Side-chain swaps in a minibinder against a 2'-5' RNA ligase family protein

The target, a 2'-5' RNA ligase family protein from Bacillaceae: MNYFIGIVPPEIYKQRIVRFQQQWRNNKLPNIVEPHITLKAQGGLLLDLRWLEKVVDCCKDIETFQLTLDKADFFGDDVLFLHVKSEEILQLHKKIVHAVAPTDQLIEQYMELEKYVPHLTLGQSHWGLSRDELKEMYGSINKNLELFQPFSVDYLRIYRETEANHYTTYRDLYLKNASP

The starting design, a helical minibinder of 69 residues: MTLDEKVKARVDEIRRMQSEPGGTFEEVLESLYDNGVIAEHFGADPDDEELVAEYRDMVRELAREEDAR

Predicted starting complex, target first:
């Protein structure tokens, strides 16, 4: 059972992403987790929750910020994603990793700190898509230009694995000065 | 890319798939082995089962070596 921390697109944007993902009937990713940008991977987020108060304290002085989803790209041949443009997410990632203080081994294992590449995954071959289907998704993105709209990050979401390969909201952490 | 670079690249790609809530390293590696991705990544004949398994094992062993550091 795992935790991770992510940034969630606004509900309308999230629904557009899910509808796009579901055009490929073999895409199982929407059944695993909602559209998100991983901010802190699972490493060091232990079940005893001793990290939780440290993360809450870390976030109390973090102001809301904007981010932009940019062009589509691939990690290898296996993961289709949208690039994230935001200086703030890079700094926030470092703050949270330092607050959790995972081992150097876990940082390397989960590609954190220097190797962190913020992104929103649309599909991946482990979750049911062939390479041909991923290429079809890639070629179809231009018809969905609205997926690239900027949005405000008002809160972080802590996800918990409630069943094998199924992640739901454990807790939302609202950032400083989140506008009503 | 050299063989060593291809093995390292595959380890890093799987680790990135893990930070997507996507299963254990071993689960992802076996999925990529079973669906032909390992064979294609290394440019191997998919019918050469022994060679493809050897490449899978190289990826597994490098990841274990890195985890042991």
């Amino acid at each position: 059972m795992n935790y991770f921390i992510g940034i969630v697109p606004p509900e309308i944007y999230k629904q557009r992403i899910v509808r796009f993902q579901q055009q490929w009937r073999n895409n199982k990713l929407p059944n695993i987790v909602e559209p998100h940008i991983t901010l802190k991977a699972q490493g060091g987020l232990l079940l005893d929750l001793r990290w939780l108060e440290k993360v809450v304290d870390c976030c109390k002085d973090i102001e809301t910020f904007q981010l932009t989803l940019d062009k589509a790209d691939f990690f290898g041949d296996d993961v289709l994603f949208l690039h994230v443009k935001s200086e703030e997410i890079l700094q926030l990632h470092k703050k949270i990793v330092h607050a959790v203080a995972p081992t150097d081994q876990l940082i390397e294992q989960y590609m954190e700190l220097e190797k962190y590449v913020p992104h929103l995954t649309l599909g991946q071959s482990h979750w049911g898509l062939s390479r041909d289907e991923l290429k079809e998704m890639y070629g179809s993105i231009n018809k969905n230009l609205e997926l690239f709209q900027p949005f405000s990050v008002d809160y972080l979401r802590i996800y918990r694995e409630t069943e094998a390969n199924h992640y739901t909201t454990y807790r939302d952490l609202y950032l400083k000065n989140a506008s009503p | 890319m050299t063989l060593d670079e291809k093995v390292k690249a595959r380890v890093d790609e799987i680790r990135r798939m893990q930070s997507e809530p996507g299963g254990t390293f071993e689960e992802v590696l076996e999925s990529l082995y079973d669906n032909g991705v390992i064979a294609e990544h290394f440019g191997a004949d998919p019918d050469d089962e022994e060679l493809v398994a050897e490449y899978r094992d190289m990826v597994r062993e490098l990841a274990r070596e890195e985890d042991a550091r």

The site centred on the target's strand residues F4, T38, F75, V79, H119, T121 and Y167, which met the binder's first helix and the loop after it. Around them lay the target's M111, an acidic stretch at D77 and D78, a loop carrying H126, and helices bearing Q105, Q109 and R131. All structures and binding outcomes described here were computed, not measured.

Each variant was made from the best design so far, called the parent sequence, and compared with it.

The first swap, V37->T in the binder's third helix, increased predicted affinity. Valine had only grazed the target's D78, and threonine lay at the fringe of both D78 and R131. A hydroxyl may suit those charged neighbours better than a methyl group, although such faint contacts explain little. T37 was carried forward.

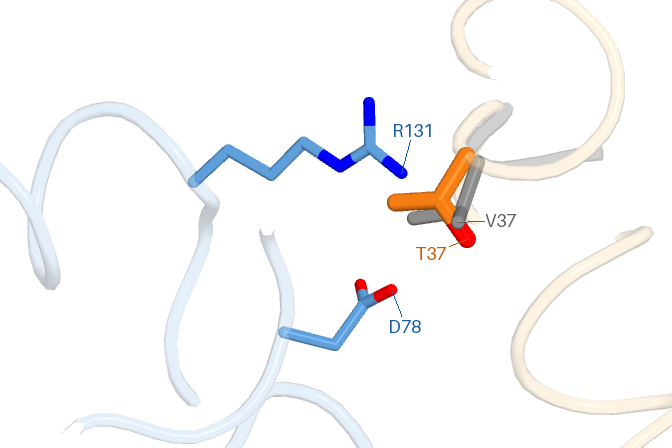
V37->T near target D78 and R131, with the old side chain in gray, the new one in orange and target residues in blue. The close-ups each come from a single predicted structure, whose polar contacts are dashed; a bond that most other predictions lack is treated as absent in the text.

With R16->K in the first helix, predicted affinity decreased. Arginine had rested against the target's F75, M111 and V117 and hydrogen-bonded to the backbone of K115. Lysine kept the charge but reached only F75 and M111, so it probably suffered from giving up contacts without replacing them. The swap was dropped.

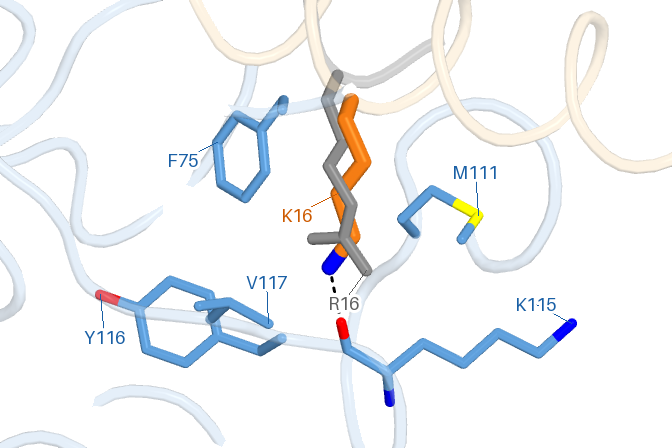
R16->K among target F75, M111, K115 and V117.

The variant N35->Y, in the second helix, was expected to be a weaker binder and was set aside. Tyrosine leaned on the target's S125, which asparagine had scarcely reached, while binder S19 lost a hydrogen bond to the backbone of target Y110. These small changes did not clearly explain the result.

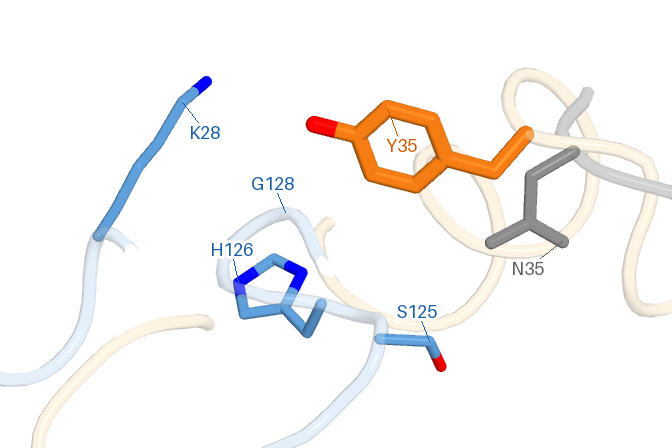
N35->Y beside target S125, H126 and G128.

Predicted affinity fell sharply with S19->Y + S31->N + L32->N. At the end of the first helix, binder S19 had hydrogen-bonded through its backbone to target T38, and also to the backbone of Y110. Tyrosine lost these bonds and pressed against the target's A41, Y110, M111, Y116 and H119. In the second helix, binder N31 lost serine's hydrogen bond to target H126, and binder N32 made no lasting contact. The bulky ring may have displaced the helix end, but its effect could not be separated from the others. The parent sequence stayed.

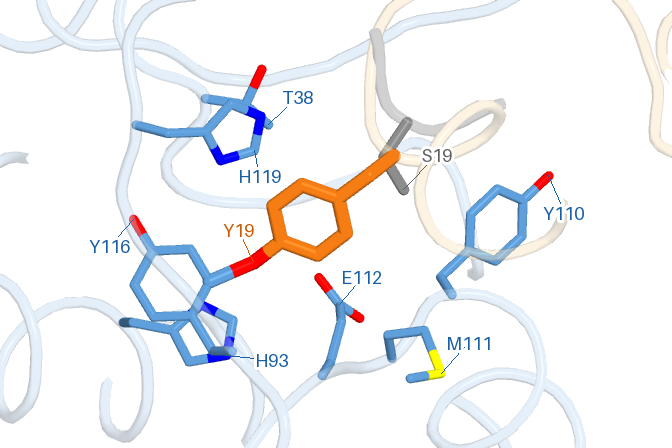
S19->Y among target T38, Y110, M111, Y116 and H119.

S19->Q alone left predicted affinity about the same and was not adopted. Glutamine preserved the hydrogen bonds to target T38 and Y110, which suggested that a longer side chain was acceptable here if the backbone stayed seated.

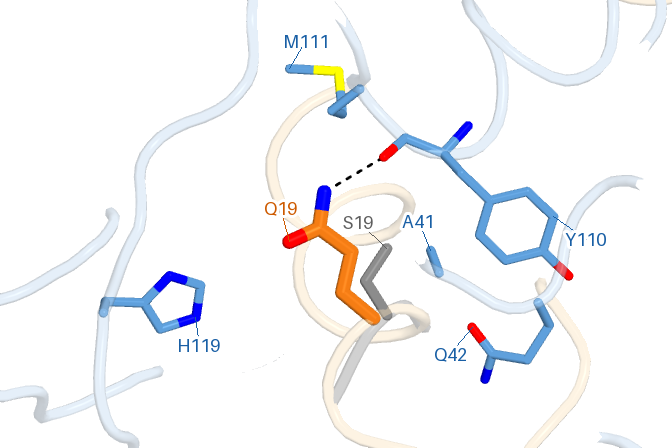
S19->Q near target A41, Q42, Y110 and H119.

Combining D12->E + E20->Q + T37->V lowered predicted affinity, and none of these swaps was kept. In the first helix, binder E12 added a salt bridge to target K115. In the loop, binder Q20 retained the hydrogen bonds to target H119 and T121 but lacked the charge. Binder V37 lay against target R131, and binder D67 let go of target Q109. Undoing the earlier gain at position 37 plausibly contributed, as might neutralizing position 20.

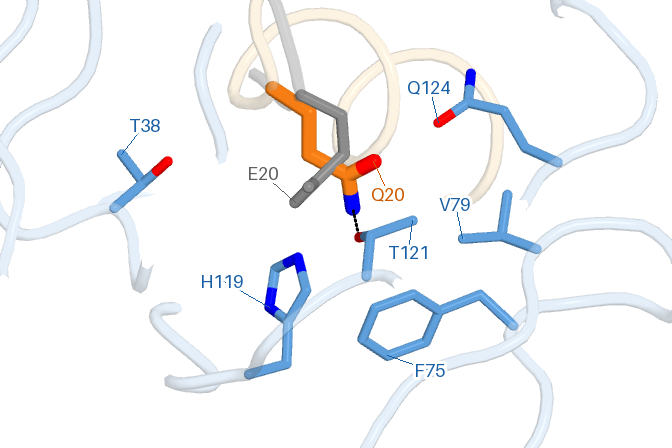
E20->Q with target T38, H119, T121 and Q124.

S31->Y, in the second helix, was expected to give a weaker binder. Serine had both touched and hydrogen-bonded to the target's H126, whereas tyrosine only lay against it. Asparagine had lost the same bond, so a short hydroxyl side chain seemed to have the reach this histidine needed. Serine remained.

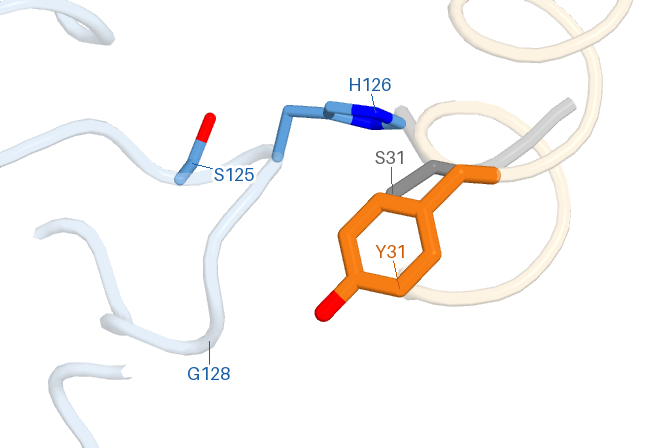
S31->Y beside target S125, H126 and G128.

For S19->V + V28->Q + D67->Y, the decrease in predicted affinity was large. The variant could not be placed reliably on the target, so its contacts were unknown. In the parent sequence, binder S19 had bonded to target T38 and Y110, binder V28 in the second helix had covered target H126, and binder D67 in the fourth had bonded to target Q105 and Q109. Disturbing these separate footholds together was perhaps too much, and the variant was discarded.

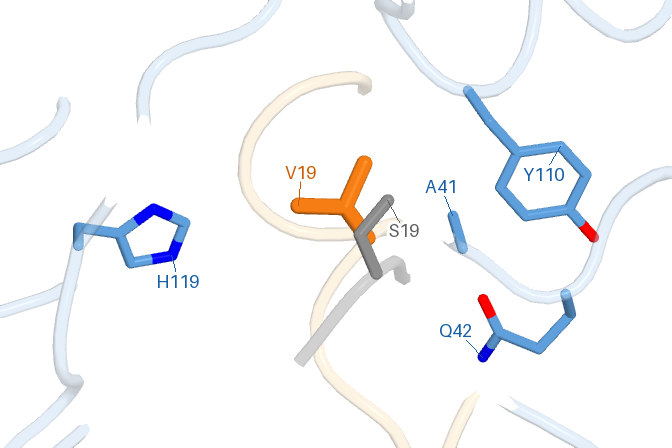
S19->V near target A41, Q42, Y110 and H119.

Reversing a charge in the first helix with K8->E made no appreciable difference to predicted affinity. Lysine had sat near the target's similarly charged K115, and glutamate found no steady partner. Any repulsion there was probably minor, and the parent sequence kept K8.

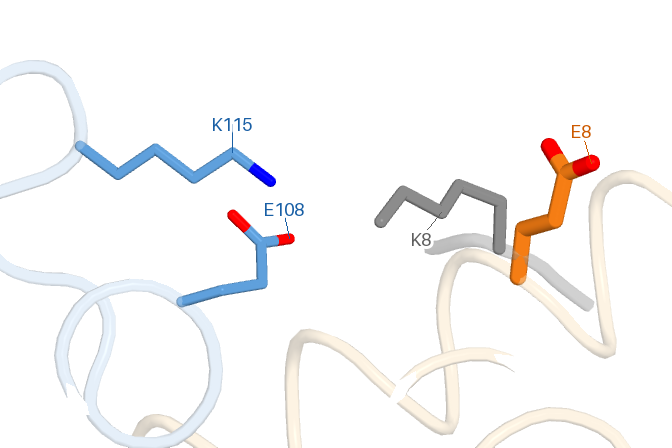
K8->E with target E108 and K115.

The variant P21->Q + V28->T + D67->S was expected to be a much weaker binder and was rejected. In the binder's loop, P21 had nestled against target F4, V33 and Y167, with a backbone hydrogen bond to W127. No dependable bound arrangement emerged for the variant. Losing a rigid, nonpolar ring from that pocket was a plausible cause, but the binder residues facing target H126 and Q109 had changed too.

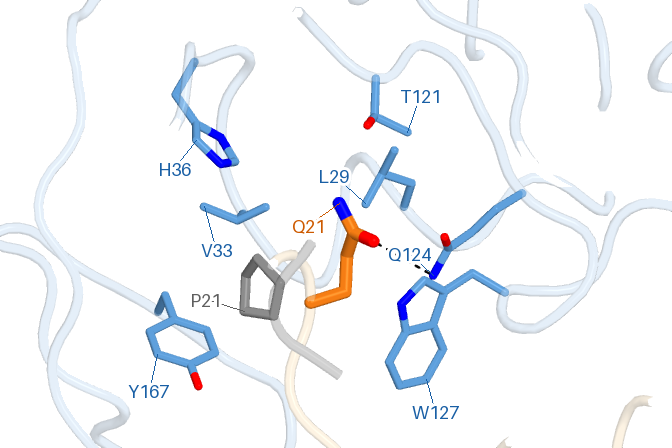
P21->Q among target V33, H36, W127 and Y167.

D12->I + P21->Q + G22->L also brought a steep decrease in predicted affinity. Binder Q21 turned toward target Q124 and W127, while binder L22 took over proline's contacts with target F4 and Y167. Binder I12 lost touch with target M111, and hydrogen bonds to target Q42, Y110 and Q109 disappeared. The compact proline-glycine pair may have set a loop shape that larger residues could not reproduce, though no swap was tested alone. The parent sequence was unchanged.

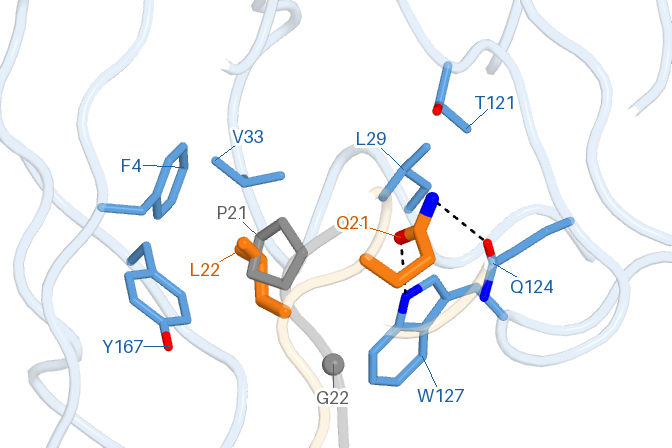
P21->Q + G22->L with target F4, Q124, W127 and Y167.

Predicted affinity held roughly steady with E13->D + E27->A + A68->L, in the first, second and fourth helices. The shorter binder D13 no longer reached target G76 but stayed near the like charge of D78. Binder positions 27 and 68 had made only glancing contact with target H126 and Q105, so they presumably had little to lose. These swaps were not retained.

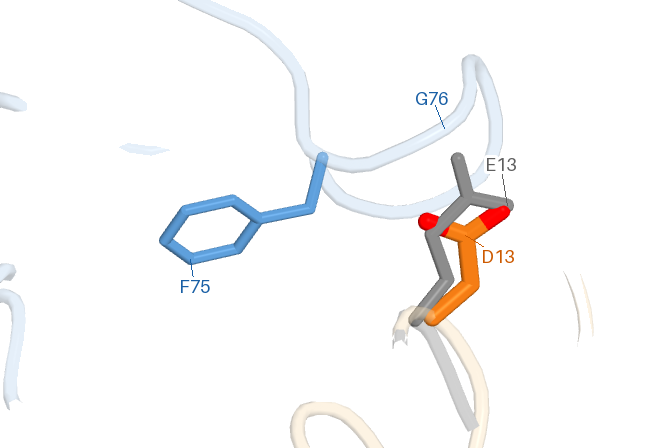
E13->D beside target F75 and G76.

Q18->S, late in the first helix, was expected to bind about as well as the parent sequence and did not replace it. Glutamine had lain against target Y110 and made a backbone hydrogen bond to Q42, while serine merely brushed them. Binder S19 also lost its bond to target Y110, so these contacts appeared dispensable.

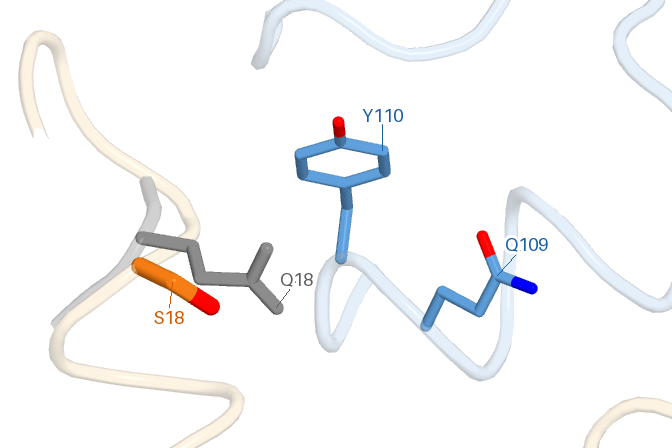
Q18->S near target Q109 and Y110.

With R15->S + R16->M + E20->H, predicted affinity decreased greatly, and the variant was abandoned. Its position on the target was too uncertain to assign contacts. The binder's arginines had spanned target Q109, M111, F75 and V117, and its E20 had bonded to target H119 and T121. Altering so much of the central interface at once likely unseated it.

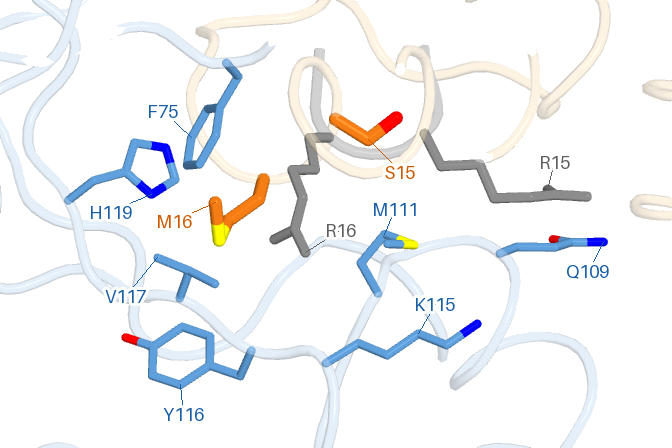
R15->S + R16->M, laid onto the parent sequence's pose, with target F75, Q109, M111 and V117.

R16->F + V28->I + E66->L was expected to be a stronger binder. Binder F16 gave up arginine's hydrogen bond but settled among the target's F75, V79, F81, M111 and H119, a largely nonpolar patch well suited to an aromatic ring. Binder I28 stayed on target H126, and binder L66 removed a fourth-helix negative charge near target E108. Binder E13 also gained hydrogen bonds to the backbone of target D77 and D78. The phenylalanine offered an appealing explanation, but the gain belonged to the whole set, which entered the parent sequence.

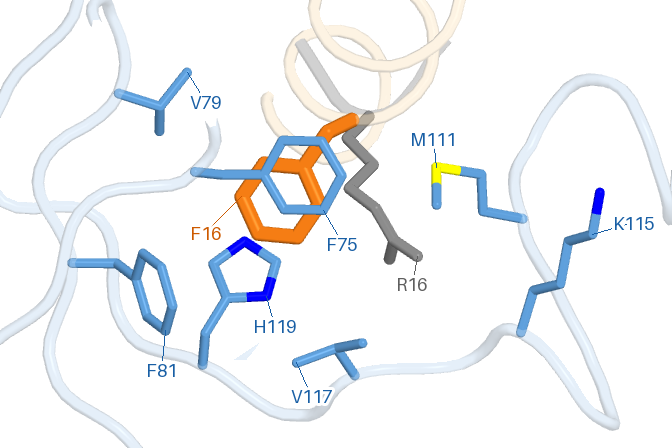
R16->F among target F75, V79, F81, M111 and H119.

After E40->R in the third helix, predicted affinity was essentially unchanged. Like glutamate, arginine lay against the target's R131, and it added salt bridges to D77 and D78. Placing a positive charge beside that target arginine may have cancelled the benefit. Binder E40 stayed.

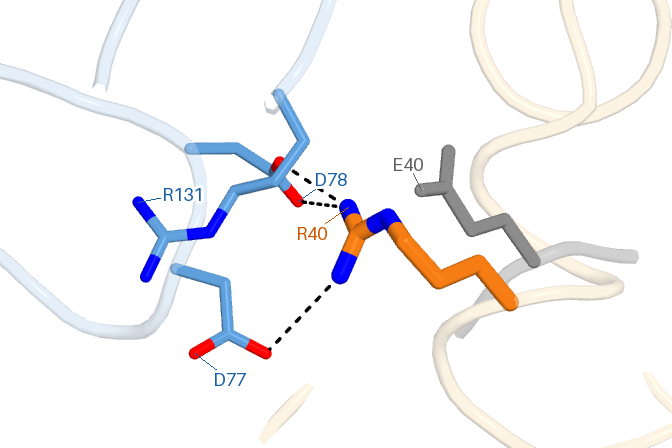
E40->R with target D77, D78 and R131.

R10->M, in the first helix, raised predicted affinity and was kept. Arginine had formed a salt bridge with target D78 but had also sat near the positive R131. Methionine only skimmed both, and binder H41 came to rest against target R131. Relief from repulsion, along with that new contact, may have outweighed the lost salt bridge.

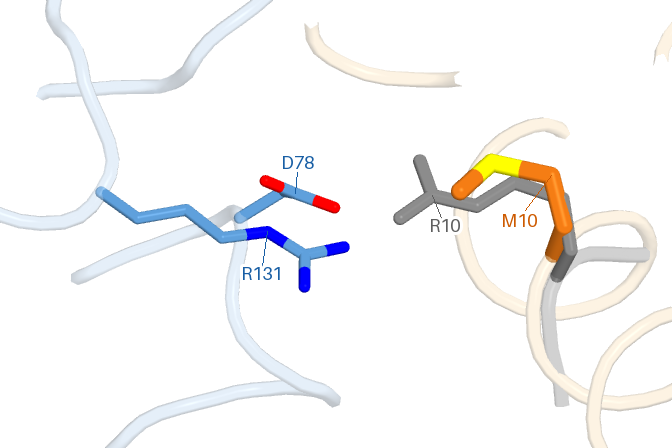
R10->M near target D78 and R131.

The best design overall carried R10->M + R16->F + V28->I + V37->T + E66->L and was expected to be a far stronger binder than the starting design.

Its sequence: MTLDEKVKAMVDEIRFMQSEPGGTFEEILESLYDNGTIAEHFGADPDDEELVAEYRDMVRELARELDAR

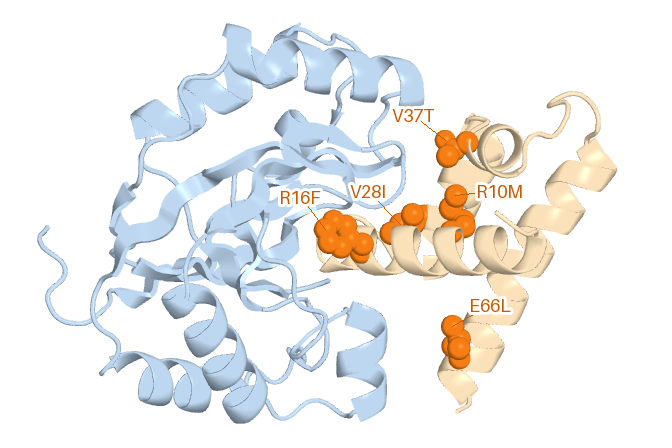
The whole final complex, with the target in pale blue, the binder in pale orange and the side chains that differ from the start as orange spheres.

The predictions favored a binder anchored by the end of its first helix and the following loop. In the best design, an aromatic ring at binder position 16 filled the patch around target F75, V79, F81 and M111. Position 19 held its backbone against target T38, a role that serine or glutamine could fill. Binder E20 hydrogen-bonded to target H36, H119 and T121, and binder P21, followed by glycine, fitted against target F4, V33 and Y167. Support came from a branched nonpolar residue at binder position 28 and serine at 31, both on target H126, and from aspartate at 67 against target Q105 and Q109.

Near the mixed charges of target D78 and R131, the predictions preferred the uncharged methionine at binder position 10 and threonine at 37, and extra salt bridges brought no dependable gain. They disfavored lysine at 16 and tyrosine at 31 or 35, as well as combinations that put tyrosine or valine at 19 or replaced the binder's E20, P21 or G22.